The target is a putative quinol monooxygenase from Pseudooceanicola, possibly just one domain of it. The site lies near the end of the chain, where a helix leads through a short loop into a strand.

Target sequence: MSGKAIVVKFSCTAEQIEEFVKTAIGHAAKVRTEEGCLRCDVLRPDDDPNSVYLYELFKSPEALKEHAAMPYMKDFGAAIQKMVESRHRVDVTLQN

Starting binder, a nanobody (VHH): QVQLQESGGGLVQAGGSLRLSCTVSGRTLGNDVMGWFRQAAGKGREFVAAMDWIDGLSYHTDSVKGRFTISKDSAKNTMYLQMNSLKPEDTAVYYCAHAEKWKYFGRDRDKANWGQGTQVTVSS

In silico complex, binder last:
């Protein structure tokens, strides 16, 4: 079973980063309730205080697709539009 | 150089539907943001809906929620706006927009790329 993951970088202003981190943590808690979610981590780079990474790992490509359809994704989209200056997603396959 | 071509506008009676299309050329889209804005006569250009191209994560302004849906066909480099339950207040020129960052649809709109617009007219 090859895990399917996404790594997403968000950049915010200094004024909004702390609110966005809290929002991302709440979002990640909802993602972790999904049967197909293996992990969903909120990460802050040591050398960039105004960025947040999400590392999200799912059991399968189908689990990732089911995740994308969850109703709380619309709430997260609205939060991104409000607080995030840029977003960059990479889809990855776990190699170990 | 990004080029945007809108289509699908026209005249429709209140309660009707239209689907707008926007085809993107001059760039392979990835972590880009694509969106729709509209401008009614005598008003400024207002945000309607937008999405991150790579995964379709989207946001719609409150006045169109439940009636309009943004979507895409990645193979055709085409974004759509499905407009249902149209009202006379939806009458406007609709513009396709492209940006590299979300903030360019807000405070830095001069850094976004814009189509020529397509007229939507909703008669009562």
């Amino acid at each position: 079973m090859s895990g399917k993951a996404i790594v997403v970088k968000f950049s915010c202003t200094a004024e909004q980063i702390e609110e966005f981190v809290k929002t991302a943590i709440g979002h990640a808690a909802k993602v972790r309730t999904e049967e197909g979610c293996l992990r969903c981590d909120v990460l802050r780079p040591d050398d960039d205080p105004n960025s947040v990474y999400l590392y999200e790992l799912f059991k399968s490509p189908e689990a990732l697709k089911e995740h994308a359809a969850m109703p709380y994704m619309k709430d997260f989209g609205a939060a991104i539009q409000k607080m995030v200056e840029s977003r960059h997603r990479v889809d990855v396959t776990l190699q170990n | 150089q990004v080029q945007l071509q809108e289509s699908g506008g026209g005249l429709v009676q209140a309660g009707g539907s239209l689907r707008l299309s926007c085809t993107v050329s001059g760039r392979t889209l990835g972590n880009d943001v694509m969106g729709w804005f509209r401008q009614a006569a005598g008003k400024g250009r207002e945000f309607v809906a937008a999405m991150d191209w790579i995964d379709g994560l989207s946001y719609h302004t409150d006045s169109v929620k439940g009636r309009f849906t943004i979507s895409k066909d990645s193979a055709k480099n085409t974004m759509y706006l499905q407009m249902n339950s149209l009202k006379p207040e939806d009458t406007a020129v609709y513009y396709c927009a492209h940006a590299e960052k979300w903030k360019y649809f807000g405070r830095d709109r001069d850094k976004a790329n814009w189509g020529q617009g397509t007229q939507v007219t909703v008669s009562s």

Numbering runs sequentially along each chain, without an antibody numbering scheme. All structures and binding changes here are computed predictions, not observations.

At the start, the binder's CDR1 meets target H88 and R89. CDR2 reaches target R87, R89 and the helix from M73 to Q81, while CDR3 lies along I80, Q81, E85 and S86. Each trial makes substitutions in the incumbent, the best binder so far, and is compared with it.

Trial 1. How would N31Q+D52Q+D55W change the binder's engagement with the target?

Result: Predicted engagement weakens greatly, and the model finds no reliable placement. In the incumbent, N31 in CDR1 hydrogen-bonds to target H88 and the R89 backbone. In CDR2, D52 forms a salt bridge with target R87, and D55 with both R87 and R89. Removing two negative charges beside these arginines may be costly, but no substitution is isolated.

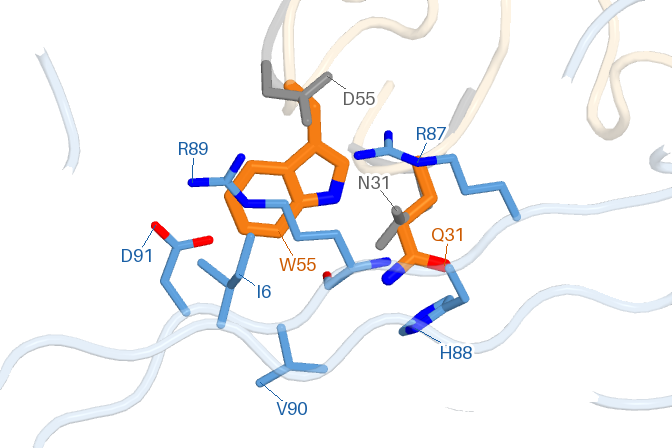
Binder D55W and N31Q, overlaid on the incumbent's pose near target R87, H88 and R89, with old side chains gray, new ones orange and target residues blue. Dashes in these pictures mark polar contacts in a single prediction; the text goes by what most predictions agree on, which may be fewer bonds.

Trial 2. What consequence does L57F+S58K+Y59F have for binding?

Result: Predicted binding becomes much weaker. These CDR2 residues face the target helix: L57 rests against M73 and G77, S58 grazes G77, and Y59 lies against A78 and Q81. The variant adds bulk and positive charge and removes a hydroxyl. It has no dependable pose to show which matters.

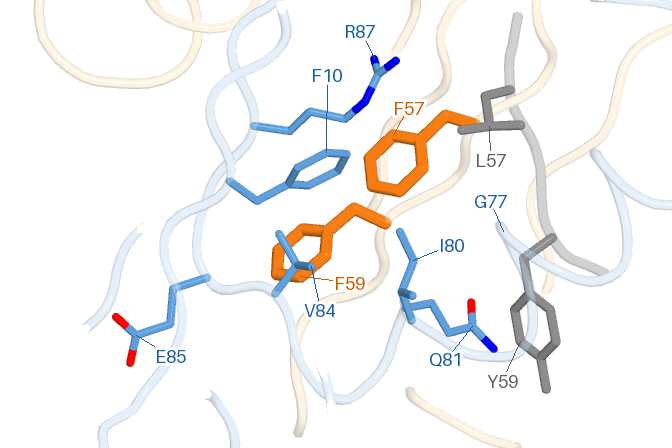
Binder L57F and Y59F near target G77, I80, Q81 and R87.

Trial 3. Is binding increased, decreased or unchanged by I54V+L57V?

Result: Decreased sharply in the prediction, with no settled pose. In the incumbent's CDR2, I54 touches target R89, and L57 touches M73 and G77. Valine is hydrophobic too, but smaller, so it may fall short of one or both surfaces.

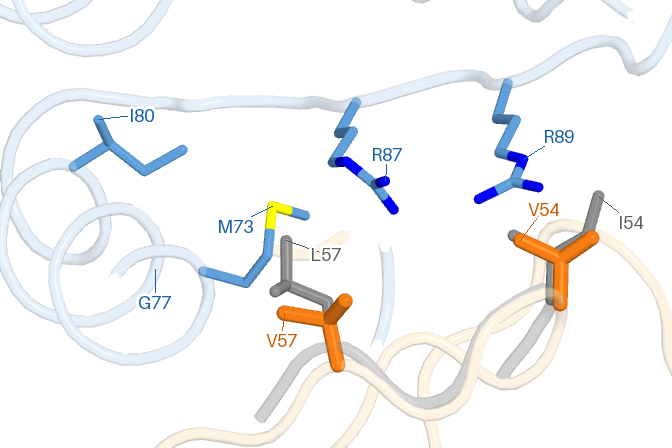
Binder L57V and I54V near target M73, G77, R87 and R89.

Trial 4. How would L57Y+W102Y alter engagement?

Result: Modelled engagement weakens greatly, and the binder's position becomes uncertain. The incumbent's W102, in CDR3, lies against target I80 and Q81 and pairs backbone to backbone with E85. Tyrosine offers a smaller ring there, and at 57 brings a hydroxyl toward target M73 and G77. Either could disturb the fit against the helix.

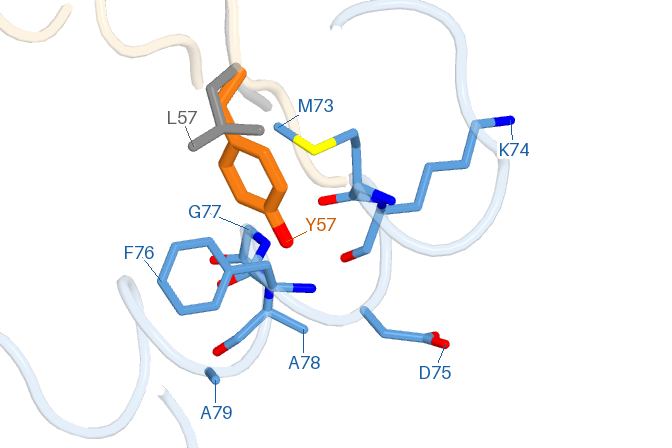
Binder L57Y overlaid on the incumbent's pose near target M73, F76 and G77.

Trial 5. What consequence does D52Q have for binding?

Result: Predicted binding becomes stronger. Binder position 52 gives up its salt bridge with target R87, but the glutamine stays against that arginine and hydrogen-bonds to both its side chain and its backbone. The longer, neutral amide apparently more than repays the lost charge pairing. D52Q is carried forward in the new incumbent.

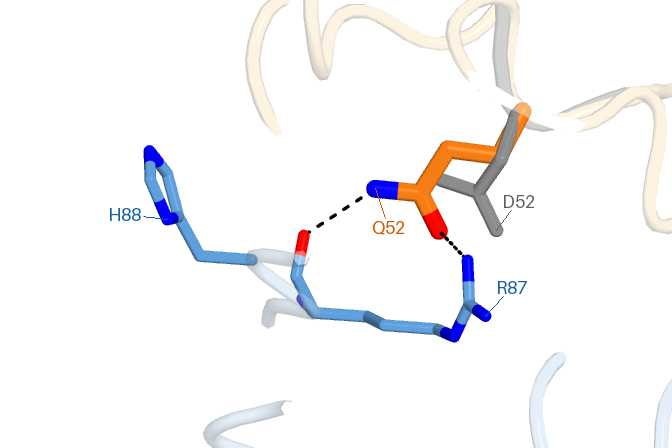
Binder D52Q beside target R87 and H88.

Trial 6. Is binding increased, decreased or unchanged by Y59F+K103L?

Result: Decreased by a large margin in the model. Binder F59 keeps the tyrosine's contacts with target A78 and Q81. In CDR3, however, K103 has a salt bridge and backbone hydrogen bonding with target E85, whereas L103 only brushes it. Binder L57 also loses target I80. Leucine cannot pair with an acid, making K103L the likelier cause, though it is not tested alone.

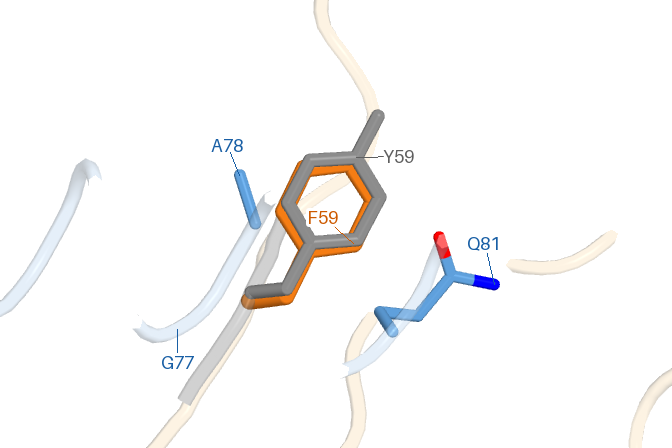
Binder Y59F beside target G77, A78 and Q81.

Trial 7. How would L57F change engagement?

Result: It weakens predicted engagement. Binder L57 in this incumbent contacts target G77, I80 and R87. Phenylalanine keeps these and adds F76, but binder W102 loses its contact with target I80 and Q81. In this setting, the ring's gain seems to come at the expense of CDR3.

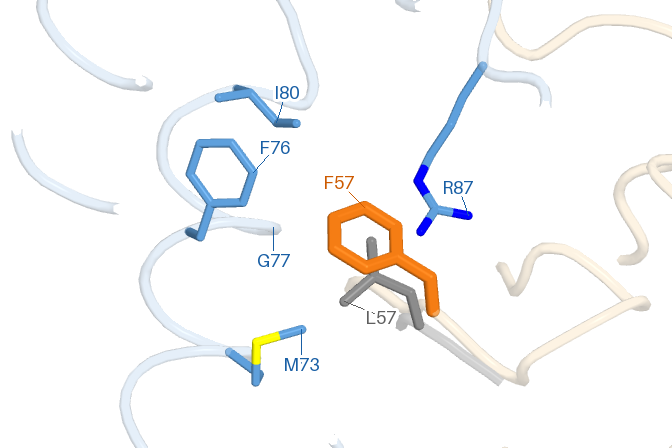
Binder L57F among target M73, F76, G77, I80 and R87.

Trial 8. What consequence does V33L+Q52L+K101E have for binding?

Result: Computed binding becomes far weaker, with no trustworthy pose. V33 in CDR1 has no consistent target contact. Leucine at 52 cannot make the glutamine's side-chain hydrogen bonds to target R87. K101 in CDR3 rests against target S86, and glutamate there would put a negative charge near target E85. Any of the three could contribute.

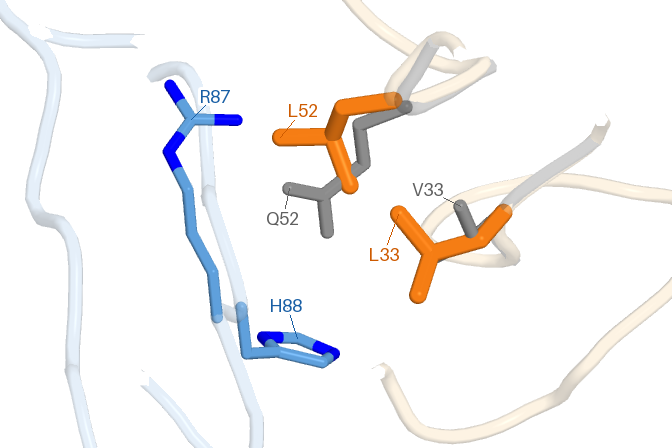
Binder Q52L and V33L overlaid on the incumbent's pose near target R87 and H88.

Trial 9. Is binding increased, decreased or unchanged by Q52D+K101L?

Result: Decreased greatly in the prediction, with no reliable placement. Q52D undoes the earlier gain at target R87. Yet the starting binder has a defined pose with D52, which suggests that K101L also hurts. A branched hydrophobic side chain may be a poor replacement for lysine beside polar target S86.

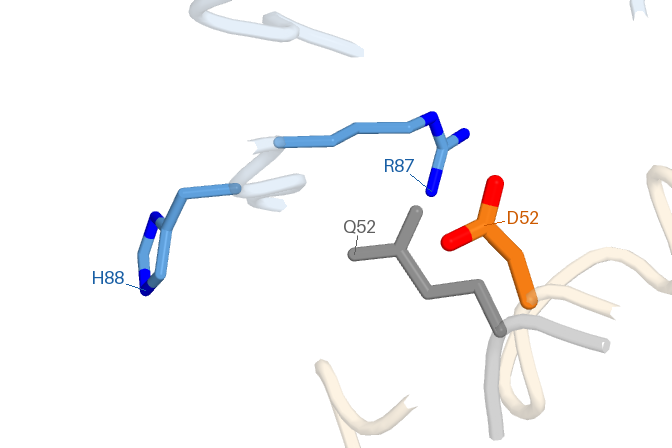
Binder Q52D near target R87 and H88.

Trial 10. How would N31W+I54V affect engagement?

Result: Expected engagement weakens greatly, and no convincing pose emerges. Binder I54 only grazes target R89 in this incumbent, while N31 lies against H88 and hydrogen-bonds to it and to the R89 backbone. Replacing that small amide with bulky tryptophan is the more plausible cause, although the effects are not separated.

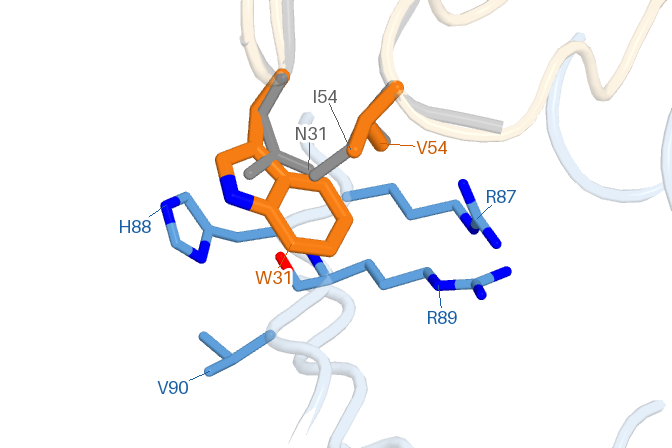
Binder N31W and I54V overlaid on the incumbent's pose near target R87, H88 and R89.

Trial 11. What consequence does N31M+K101R have for binding?

Result: Predicted binding becomes much weaker, and the pose is unresolved. Arginine preserves the binder's positive charge beside target S86, though with a broader tip. Methionine lacks the amide that N31 offers to target H88 and R89. Lost hydrogen bonding could explain the outcome, but K101R may share responsibility.

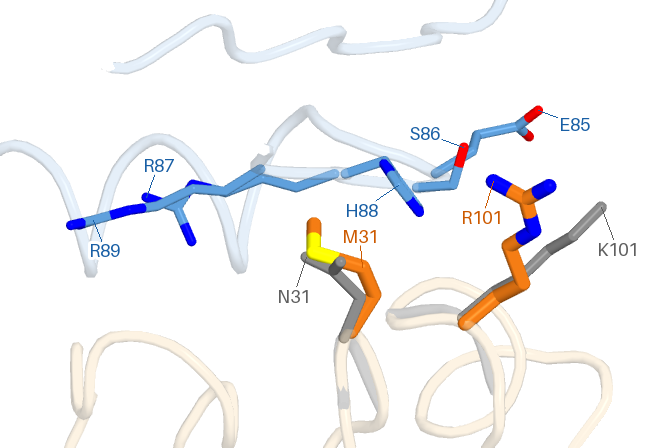
Binder N31M and K101R overlaid on the incumbent's pose along target E85 to R89.

Trial 12. Is binding increased, decreased or unchanged by Q52A+K101Q?

Result: Decreased, according to the model. Binder Q101 still contacts target S86 as the lysine does. A52 loses the hydrogen bonds to target R87 and scarcely reaches it. The contacts point to alanine being too short, though the charge lost at 101 may also count.

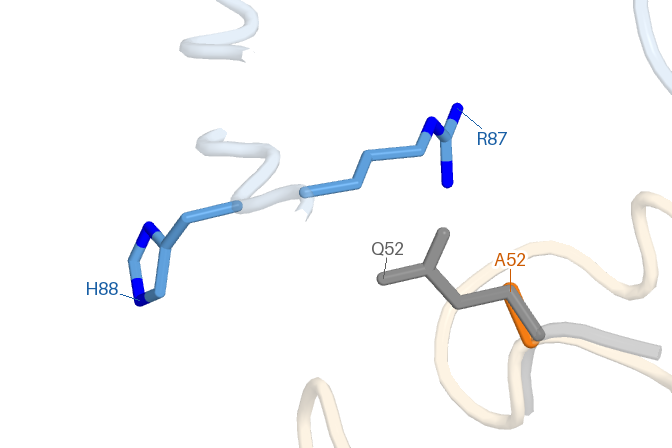
Binder Q52A beside target R87 and H88.

Trial 13. How would N31G change engagement?

Result: Predicted engagement weakens greatly, leaving no dependable pose. This lone substitution removes the side chain with which the binder meets target H88 and the R89 backbone, and may also loosen CDR1. Together with the earlier variants at 31, it suggests that asparagine's particular size and hydrogen bonding matter.

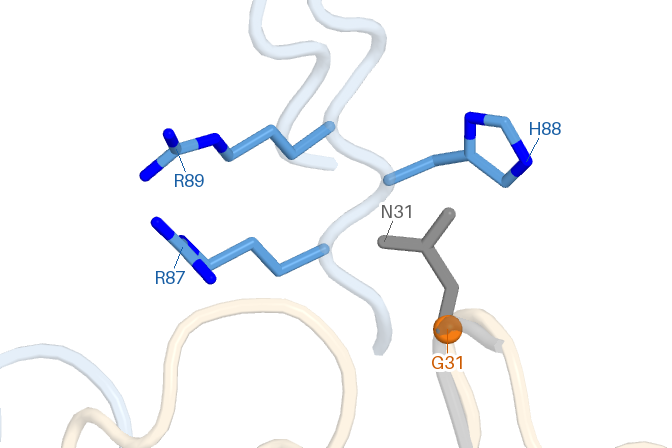
Binder N31G overlaid on the incumbent's pose near target R87, H88 and R89.

Trial 14. What consequence does M34L+L57F+G106T have for binding?

Result: Modelled binding becomes stronger. Binder F57 keeps the leucine's contacts with target G77, I80 and R87 and adds M73 and F76. Binder W102 gains a hydrogen bond to the target Q81 backbone but loses I80, and binder Y59 loses target A78.

Neither 34 in CDR1 nor 106 in CDR3 steadily touches the target, before or after. Since L57F alone is unfavorable on the same incumbent, one or both companions must matter, perhaps by adjusting loop shape; the contacts do not show how. All three pass into the new incumbent.

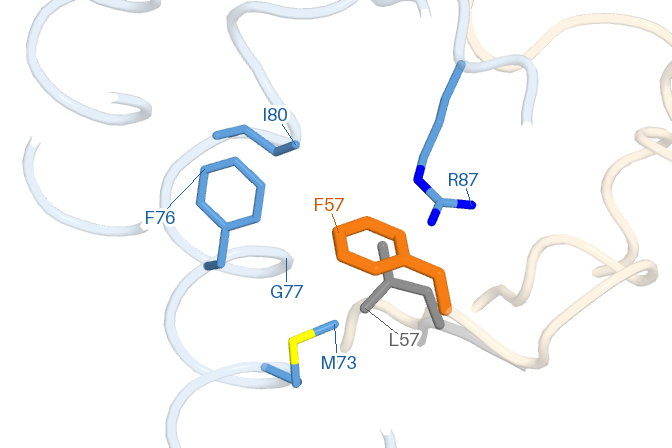
Binder L57F among target M73, F76, G77, I80 and R87.

Trial 15. Is binding increased, decreased or unchanged by D55Y?

Result: Decreased sharply in the prediction, with no settled placement. Binder D55 forms salt bridges with target R87 and R89. Tyrosine is neutral and much larger, so it cannot replace them and may crowd the site. The isolated substitution suggests that this acid is an anchor.

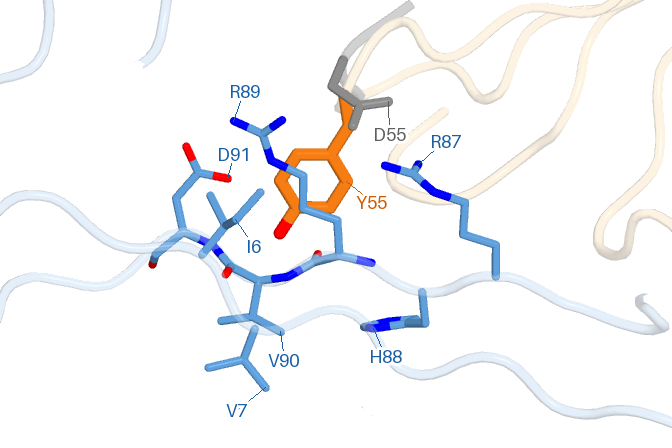
Binder D55Y overlaid on the incumbent's pose near target R87, H88 and R89.

Trial 16. How would Q52Y+S58T change engagement?

Result: It strengthens predicted engagement. Binder Y52 lies against target R87 without the glutamine's hydrogen bond to its backbone. T58, like the serine, only skims target K74 and G77, and binder W102 loses its packing against target Q81. An aromatic ring can sit favorably against arginine, and threonine might steady CDR2, but neither substitution can be credited alone. Both are kept.

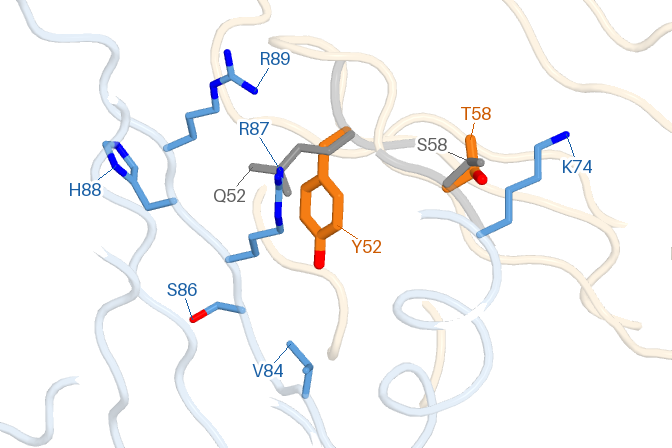
Binder Q52Y and S58T near target K74, S86, R87 and H88.

This incumbent is the best design overall. It carries M34L+D52Y+L57F+S58T+G106T relative to the start, is predicted to bind far better, and has a confidently modelled interface.

Final sequence: QVQLQESGGGLVQAGGSLRLSCTVSGRTLGNDVLGWFRQAAGKGREFVAAMYWIDGFTYHTDSVKGRFTISKDSAKNTMYLQMNSLKPEDTAVYYCAHAEKWKYFTRDRDKANWGQGTQVTVSS

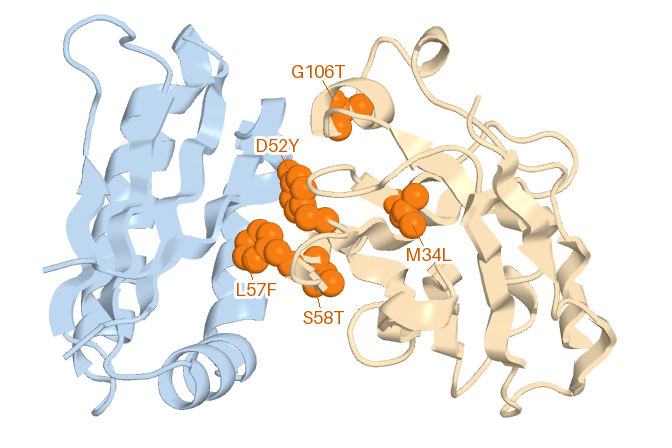
The final complex, with the target pale blue, the binder pale orange and side chains that differ from the start shown as orange spheres.

Along the target's strand, the predictions favor specific polar partners: asparagine at binder 31 for H88 and the R89 backbone, and aspartate at 55 for R87 and R89. Binder 52 needs to reach target R87 but need not be charged. Glutamine improves on aspartate, and tyrosine does better still when accompanied by T58. In CDR3, the favored arrangement has K103 and R107 beside target E85, the backbones of 102 and 103 hydrogen-bonded to it, and K101 against S86, though none of these is tested alone.

Against the target's helix, the predictions favor aromatic side chains in the right setting. Binder F57 covers M73, F76, G77 and I80, but comes out ahead only in the company of L34 and T106. Binder Y59 meets target G77 and Q81, the backbone of framework H60 hydrogen-bonds to Q81, and W102 links to the Q81 backbone while resting against V84.

The clearest things to avoid are stripping the side chain from binder 31 and trading the acid at 55 for a bulky neutral ring. On evidence from combined substitutions, the predictions also disfavor large residues at 31, alanine at 52, valine at 57 and leucine at 101 or 103.